A tyrosine sits at the heart of a helical site on the RNA polymerase sigma factor of a Patescibacteria bacterium, with nonpolar, polar and charged side chains around it. The binder designed against this site is a nanobody, whose loops CDR1, CDR2 and CDR3 are carried on a supporting framework. All structures and binding outcomes here come from computation, and none has been measured.

Target sequence: MKNEDRQQYTEQFMEYYEKYSDDIFRFCMVKTRNRATSLDITQDTFTRFWEYIVKGEDIDNERPLLYRIAGNLVIDSYRKKKPILVEDFAEGSYGDDLSEDPRGRMENRLDGERAMDLLHHLPESTREIINLRFIHDFSITEIGRTLDMDPKTVSVYLHRGLKKLREILESYEQQ

Starting nanobody: QVQLQESGGGLVQAGGSLRLSCAASGNPLRLFVMGWYRQAPGKEREFVAAIFGSSITNYADSVKGRFTISRDNAKNTVYLQMNSLKPEDTAVYYCASQGLGYWGQGTQVTVSS

Folding the sequences together gives this model.
């Protein structure tokens, strides 16, 4: 690869990194709940993305590609952990980790920082779908492609997650 | 927020060497992409070298083979090893981060013939 081409790729990479690195980091944080792991995955995501750039490939859909790379790396990070029983989305994986903080309020759309606080009351898979939908403004189809899920299933989980968040907010408002 | 502070500049004879350091602090996301730029009097600031993470590096043609960028993530420090210095390398050298939006104060390098 010629040095002039490498300088052009460097500038392009810096633009994509500036545009998406915060979003990729937040995506990883929702999934891993570990800052150090999320930083490592974010950096590895962009390292692998650099490989696409330097090959000269036409990148039409950089946002789904970045999230797909990051998602795969998150899954790989789970394989390095000791196996644990993962509870289903159903009703059983919340509650006892409650903060007594009544600060939460909720509408159909989540505010960024507040959304992060309330999302911990939801099963992990549901949190991911809500985060992509409302924090990152993904369509149902984009969420399905990113997570390798059927769009119908995405819609079901989204509906259930929003219902649960509404219930949580209503419990705080009764105070 | 990021703070960058260069050091290691000075006066050196042609053919000599200097090592610049950039002490960095702040949001690690902002520190993943780091680079060195330089500005000679009356000229525009120009790219010298960049490093992404620990090992992906890129260099301007004018310094390739003579300069080496590296980093020590434990110390949050980026280095520019400058060998076989020439008078045309005389400039203020700046450390920069993430999209080059954060800049240090600069350190003067003067190469005498």
């Amino acid at each position: 690869m010629k040095n002039e081409d490498r300088q052009q790729y460097t500038e392009q990479f810096m633009e994509y990194y500036e545009k998406y690195s915060d979003d990729i980091f937040r995506f990883c944080m929702v999934k891993t709940r570990n800052r150090a792991t999320s930083l490592d995955i974010t950096q590895d995501t962009f390292t692998r993305f650099w490989e696409y750039i330097v090959k000269g490939e036409d990148i039409d859909n950089e946002r789904p590609l970045l999230y797909r790379i990051a998602g795969n790396l998150v899954i790989d990070s789970y394989r390095k952990k000791k196996p644990i029983l993962v509870e289903d989305f159903a009703e059983g994986s919340y509650g006892d980790d409650l903060s007594e903080d009544p600060r939460g309020r909720m509408e159909n759309r989540l505010d960024g920082e507040r959304a992060m606080d309330l999302l911990h009351h939801l099963p992990e898979s549901t949190r991911e779908i809500i985060n992509l939908r409302f924090i990152h403004d993904f369509s149902i189809t984009e969420i399905g492609r990113t997570l390798d899920m059927d769009p119908k299933t995405v819609s079901v989980y989204l509906h259930r997650g929003l219902k649960k968040l509404r219930e949580i907010l209503e419990s705080y408002e009764q105070q | 927020q990021v703070q960058l502070q260069e050091s290691g500049g000075g006066l050196v004879q042609a053919g000599g060497s200097l090592r610049l350091s950039c002490a960095a602090s702040g949001n690690p996301l902002r520190l993943f992409v780091m680079g060195w730029y330089r500005q000679a009097p009356g000229k525009e600031r120009e790219f010298v070298a960049a490093i992404f993470g620990s090992s992906i590096t890129n260099y301007a043609d004018s310094v390739k083979g003579r300069f080496t960028i590296s980093r020590d993530n434990a110390k949050n420090t980026v280095y520019l090893q400058m060998n076989s210095l020439k008078p045309e390398d005389t400039a203020v050298y700046y450390c920069a981060s993430q999209g080059l939006g954060y800049w240090g104060q600069g350190t003067q390098v003067t190469v005498s013939s």

Numbering runs sequentially along each chain and follows no antibody scheme. The target's tyrosine is Y17, and at the start it meets the nanobody's L29, F32, V33 and Q98. Each mutant is made from the current lead, the best design so far, and compared with it.

## Mutant 1: I56K

I56K comes out far behind the starting design in the prediction. In CDR2, I56 rests against the target's T47 and W50, whereas the lysine mutant has no reliable placement. A tryptophan ring offers a broad nonpolar surface, which probably suits a compact hydrocarbon better than a flexible, charged chain.

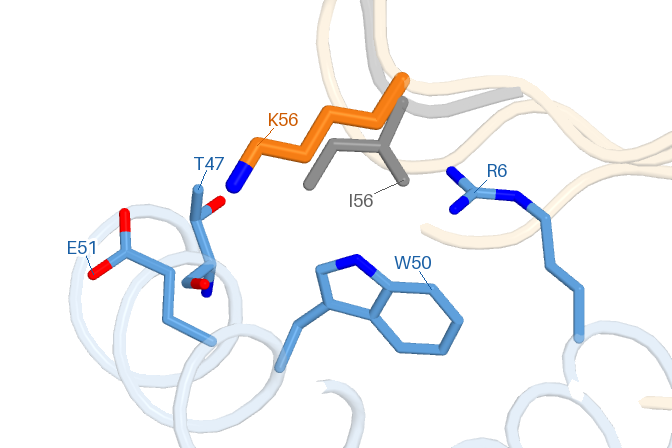
I56K is overlaid on the earlier design's pose, with the old side chain gray, the new one orange and the target's R6, T47, W50 and E51 blue. Here and below, any dashes link polar atoms that lie close in one sampled model; only those that persist from model to model count as bonds in the text.

## Mutant 2: F32I

With F32I, the nanobody is expected to be a much weaker binder. F32 in CDR1 lies against the target's F13, Y17 and Q43, and with isoleucine the binding geometry becomes uncertain. Both side chains are hydrophobic, so the loss may reflect the reach and flat face of a ring among aromatic neighbours.

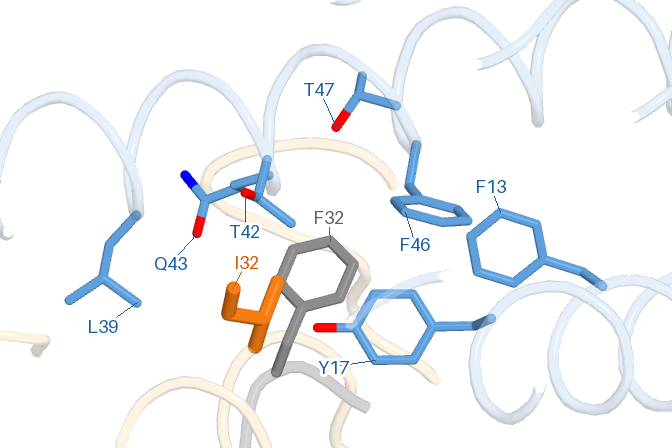
F32I is shown among target residues including F13, Y17, Q43 and F46.

## Mutant 3: Y59L

The prediction puts Y59L far behind. Y59 in CDR2 has no consistent contact with the target, yet the mutant cannot be placed with confidence. The contacts do not explain this, though the tyrosine might support the nanobody's own structure.

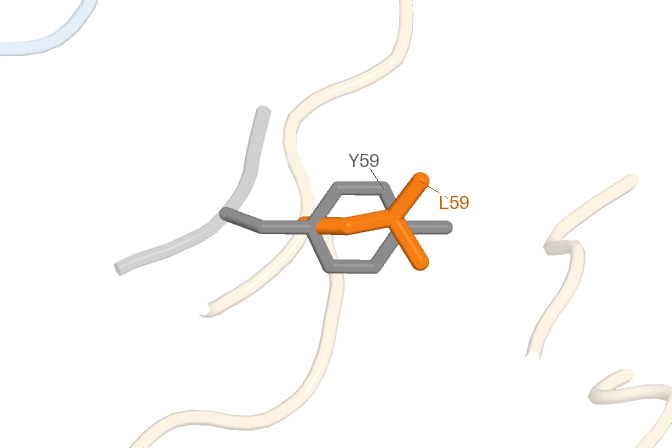
Y59L is shown with no target residue near enough to draw.

## Mutant 4: N58S

N58S comes out ahead in the prediction and becomes the current lead. In CDR2, N58 leans on the target's R6 and hydrogen-bonds to T10. Serine keeps that bond and trades the R6 contact for packing against T10 itself. A shorter polar side chain plausibly makes the same bond with a neater fit.

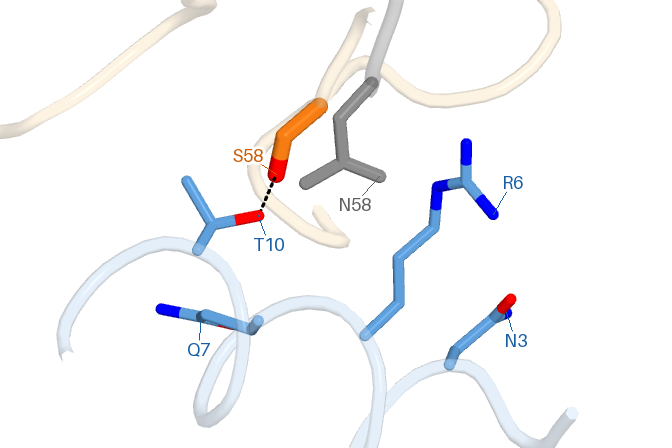
N58S appears beside the target's N3, R6, Q7 and T10.

## Mutant 5: F52L

Added to the N58S design, F52L is expected to give a much weaker binder. F52 in CDR2 touches the target's T10, F13, M14 and W50, while the leucine version finds no convincing pose. Hydrophobicity alone seems insufficient here, and side-chain shape probably matters.

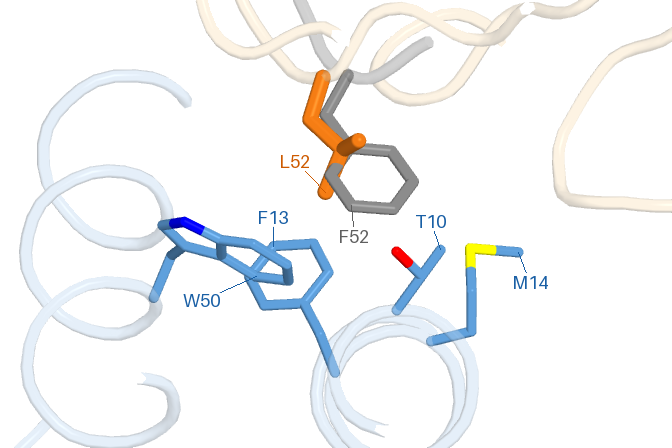
F52L is drawn with the target's T10, F13, M14 and W50.

## Mutant 6: F32L

F32L falls far behind the current lead in the prediction. Leucine keeps this CDR1 position's contacts with the target's Y17 and Q43 but loses F13. The nanobody's F52 also shifts, leaving the target's T10, M14 and W50 for Y17, Q43 and F46. Together with F32I, this suggests that the ring at position 32 helps seat the wider interface.

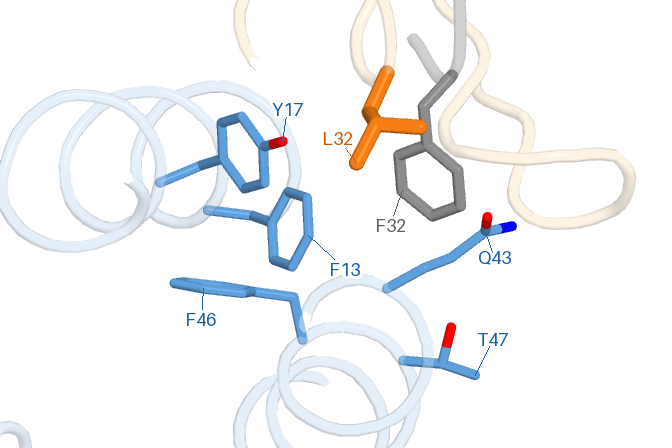
The target's F13, Y17, Q43, F46 and T47 are shown around F32L.

## Mutant 7: R30D

A much weaker binder is expected from R30D. R30 in CDR1 forms a salt bridge with the target's D22, and the aspartate mutant has no dependable pose. Reversing the charge removes that attraction and probably sets two carboxylates against each other.

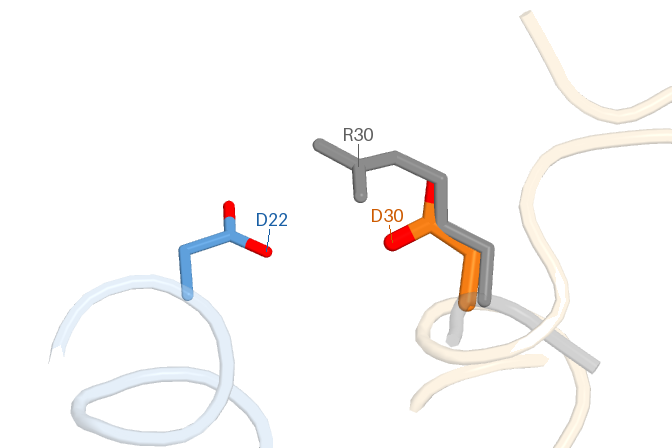
R30D is shown next to the target's D22.

## Mutant 8: G99H

G99H comes out far behind in the prediction. G99 in CDR3 only grazes the target's E18, and histidine leaves the complex poorly defined. So slight a contact explains little, but glycine fits tight spaces and permits unusual backbone angles, either of which could matter here.

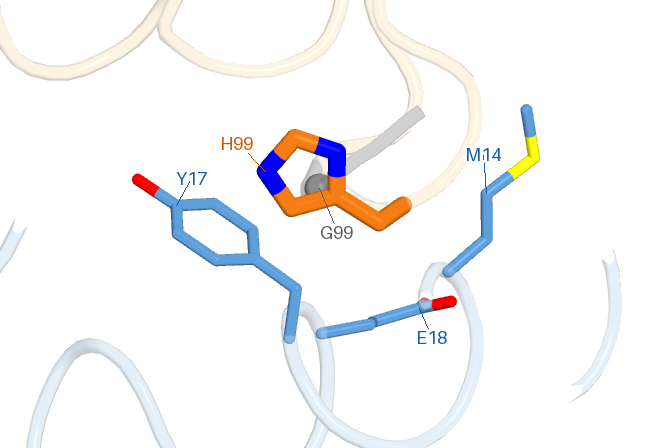
G99H, overlaid on the earlier pose, appears with the target's M14, Y17 and E18.

## Mutant 9: L29P

The L29P mutant is expected to be a far weaker binder. L29 in CDR1 makes a backbone hydrogen bond to the target's Y17 and nestles among S21, D22, F25, L39 and T42. No trustworthy arrangement emerges with proline. Its ring restricts the backbone, removes the amide hydrogen and reaches less far than leucine, so it could disturb both loop shape and packing.

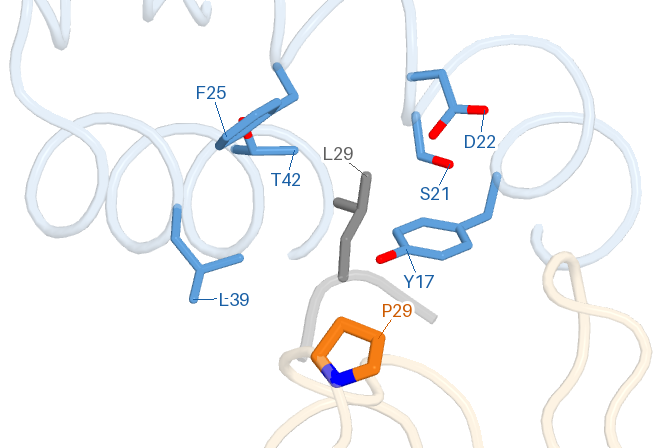
L29P is laid onto the earlier pose among the target's Y17, S21, D22, F25, L39 and T42.

## Mutant 10: F52Y

In the prediction, F52Y lands far behind the current lead. The swap adds only a hydroxyl to the CDR2 ring that meets the target's T10, F13, M14 and W50, yet the placement becomes unreliable. This largely nonpolar patch may offer the hydroxyl neither room nor a suitable hydrogen-bond partner.

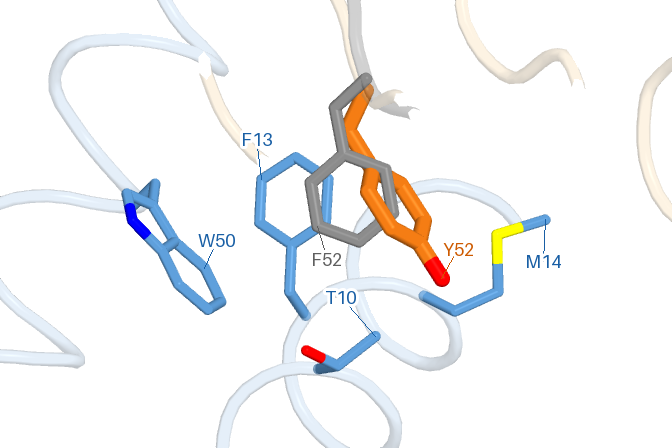
F52Y appears with the target's T10, F13, M14 and W50.

## Mutant 11: P28Y

P28Y is expected to make the nanobody a much weaker binder. P28 in CDR1 sits against the target's L39, and the tyrosine mutant has no clear binding mode. Proline may brace the loop just before L29 and R30, a job that a bulky residue with a freer backbone would do poorly.

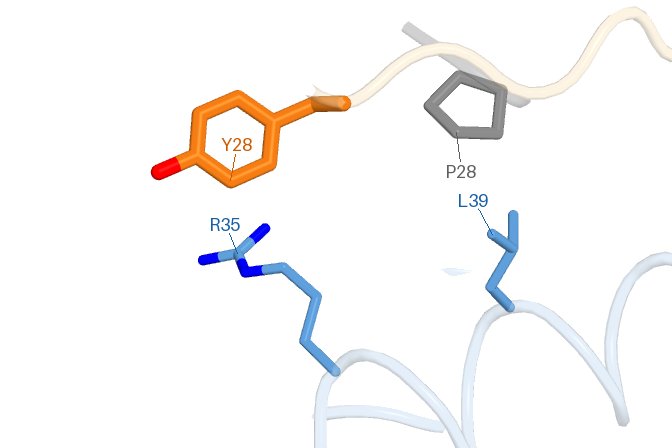
P28Y is superimposed on the earlier pose near the target's R35 and L39.

## Mutant 12: G99R

G99R finishes far behind in the prediction. Glycine at this CDR3 position just brushes the target's E18, and with arginine the nanobody's position is uncertain. Arginine could in principle pair with that acid, but any attraction seems outweighed by the cost of replacing glycine.

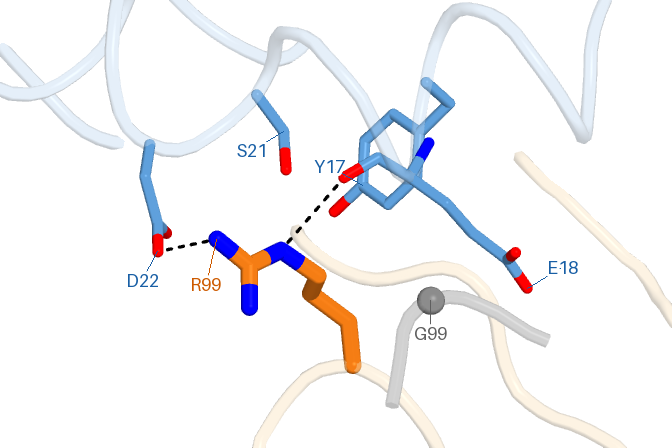
G99R is drawn alongside the target's Y17, E18, S21 and D22.

## Mutant 13: I56Y

With I56Y, a much weaker binder is expected. The CDR2 isoleucine contacts the target's T47 and W50, while tyrosine yields no credible pose despite its ability to stack on tryptophan. Taken with I56K, this points to a preference for a compact, nonpolar side chain.

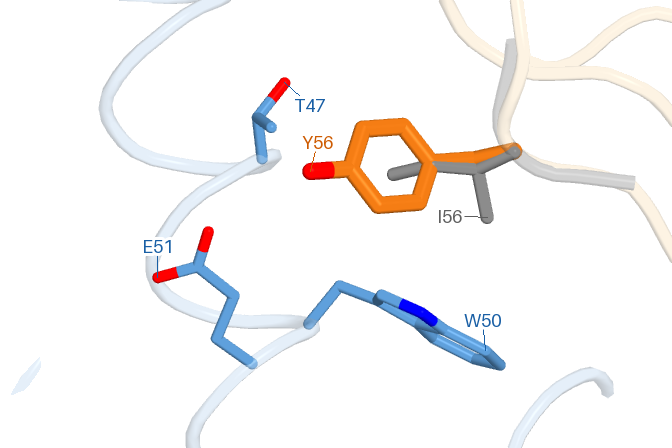
I56Y, placed on the earlier pose, is shown with the target's T47, W50 and E51.

## Mutant 14: V33W

V33W comes out about level in the prediction, and the current lead keeps its valine. V33 in CDR1 touches the target's M14 and Y17, whereas tryptophan meets T10, F13 and M14. The nanobody's F32 trades the target's F13 for L39, and its F52 trades T10 and M14 for Y17 and Q43. The large ring appears to take over surface that its neighbours had covered, so gains and losses may cancel.

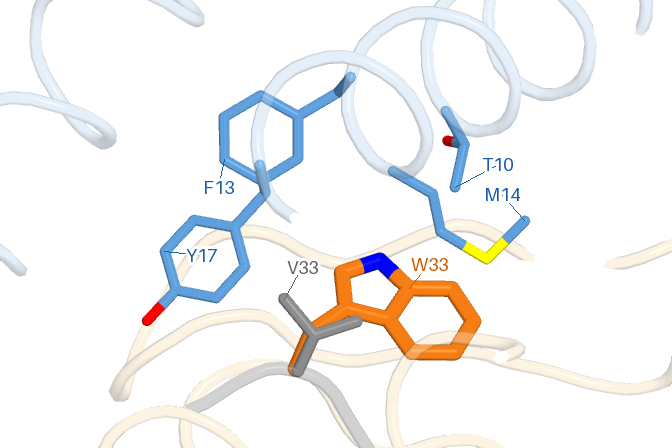
V33W is shown with the target's T10, F13, M14 and Y17.

## Mutant 15: G99F

The prediction leaves G99F far behind. In place of glycine's glancing contact with the target's E18, there is no well-defined complex to inspect. Histidine, arginine and phenylalanine differ widely in chemistry yet fare alike, suggesting that this part of CDR3 needs glycine's small size or backbone freedom.

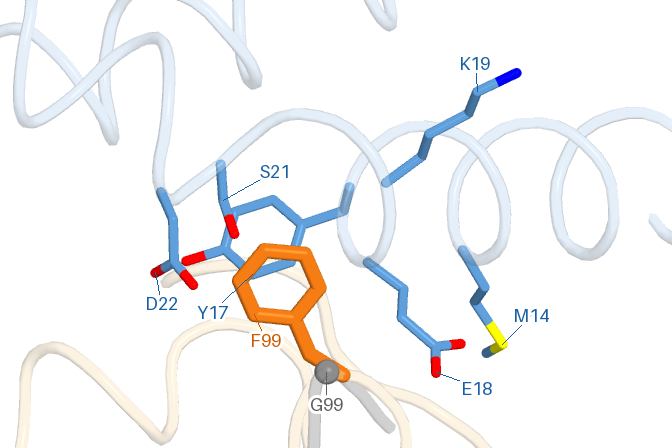
G99F is overlaid on the earlier pose beside target residues including M14, Y17, E18 and S21.

## Mutant 16: V33D

V33D is expected to be a far weaker binder. Valine in CDR1 covers the target's M14 and Y17, and the aspartate mutant cannot be positioned reliably. Since the position accepts both valine and tryptophan, the likely problem is the cost of stripping water from a charge to lay it on a nonpolar surface.

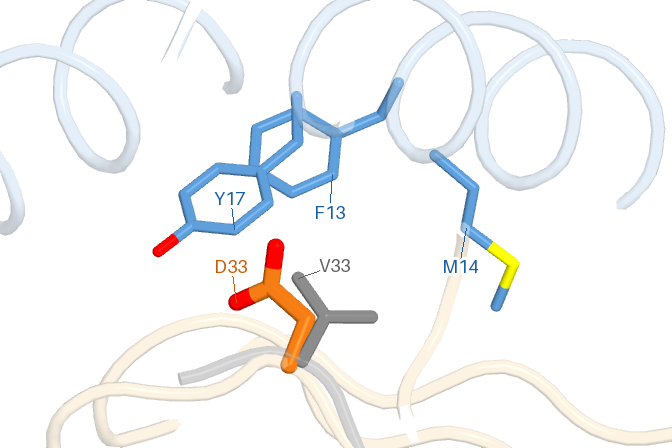
V33D is laid onto the earlier pose with the target's F13, M14 and Y17.

## Mutant 17: F52I

F52I comes out far ahead in the prediction and joins N58S in the current lead. Isoleucine keeps this CDR2 position's contacts with the target's F13 and W50 while giving up T10 and M14, and the nanobody's V33 now reaches F13 too. Isoleucine branches closer to the backbone than its isomer leucine, which fares so poorly here. That shape may let CDR1 and CDR2 settle around F13 better than leucine or either ring allows.

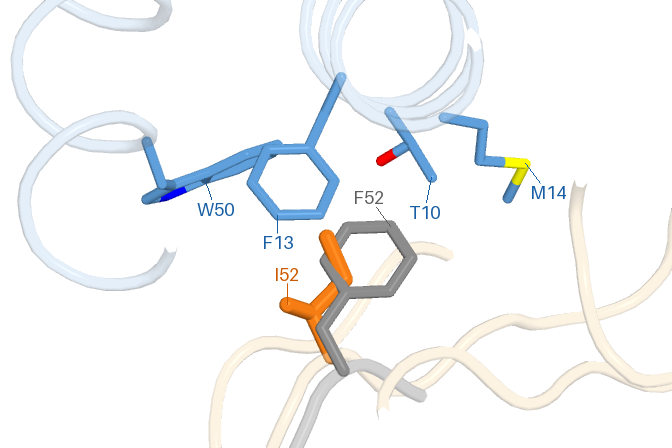
The target's T10, F13, M14 and W50 are drawn around F52I.

## Mutant 18: A50E

Against the N58S/F52I design, A50E falls far behind in the prediction. A50 in CDR2 hardly reaches the target's T10 and M14, while glutamate presses on T10 and hydrogen-bonds to it. The nanobody's F32 gains the target's F46, but its L29 loses S21 and D22, and its V33 loses Y17. The larger, charged side chain probably nudges CDR1 out of place, costing more than the new bond returns.

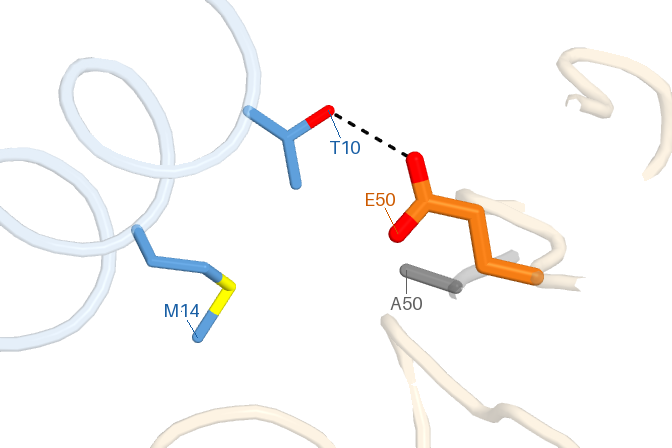
A50E appears beside the target's T10 and M14.

## The final design

The best design overall is N58S/F52I. It has a confidently modelled interface and is expected to be a much stronger binder than the starting nanobody.

Final sequence: QVQLQESGGGLVQAGGSLRLSCAASGNPLRLFVMGWYRQAPGKEREFVAAIIGSSITSYADSVKGRFTISRDNAKNTVYLQMNSLKPEDTAVYYCASQGLGYWGQGTQVTVSS

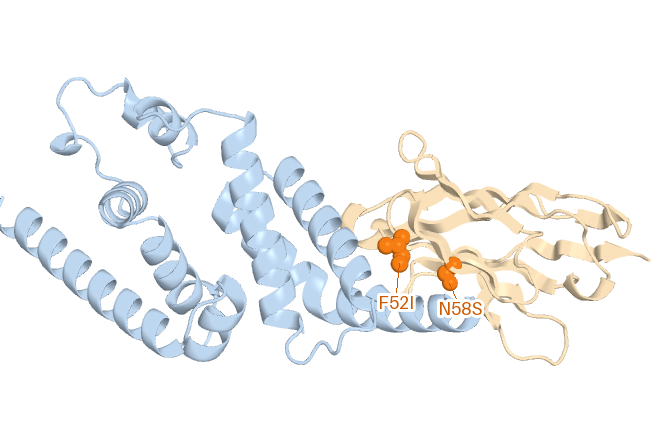
The whole final complex shows the target in pale blue and the nanobody in pale orange, with the side chains changed by N58S/F52I as orange spheres.

## What this target wants

The predictions favor a closely fitted hydrophobic core over the target's F13, M14, Y17 and W50. On the nanobody, that means an aromatic ring at 32, a nonpolar residue at 33, where valine is enough, and isoleucine at both 52 and 56. Next to this core, the binder's P28 and L29 cover the surface around the target's L39, and the backbone of L29 bonds to the target's Y17.

Around the edge, the predictions favor a positive charge at binder position 30 for the target's D22, and a small hydrogen-bonding serine at 58 for its T10. The nanobody's F47, T57, Y59, D61 and K64 line the target's N3 to Q7 stretch, and its Q98 meets M14. Of these, only Y59 has been varied, and it is best kept even though its final contact is through the backbone.

The predictions argue against charge in the hydrophobic core, an acid facing the target's D22, large side chains at binder positions 50 and 99, and removing the proline at 28 or adding one at 29. They also warn against treating hydrophobic residues as interchangeable: the same phenylalanine-to-isoleucine swap is strongly disfavored at binder position 32 and strongly favored at 52.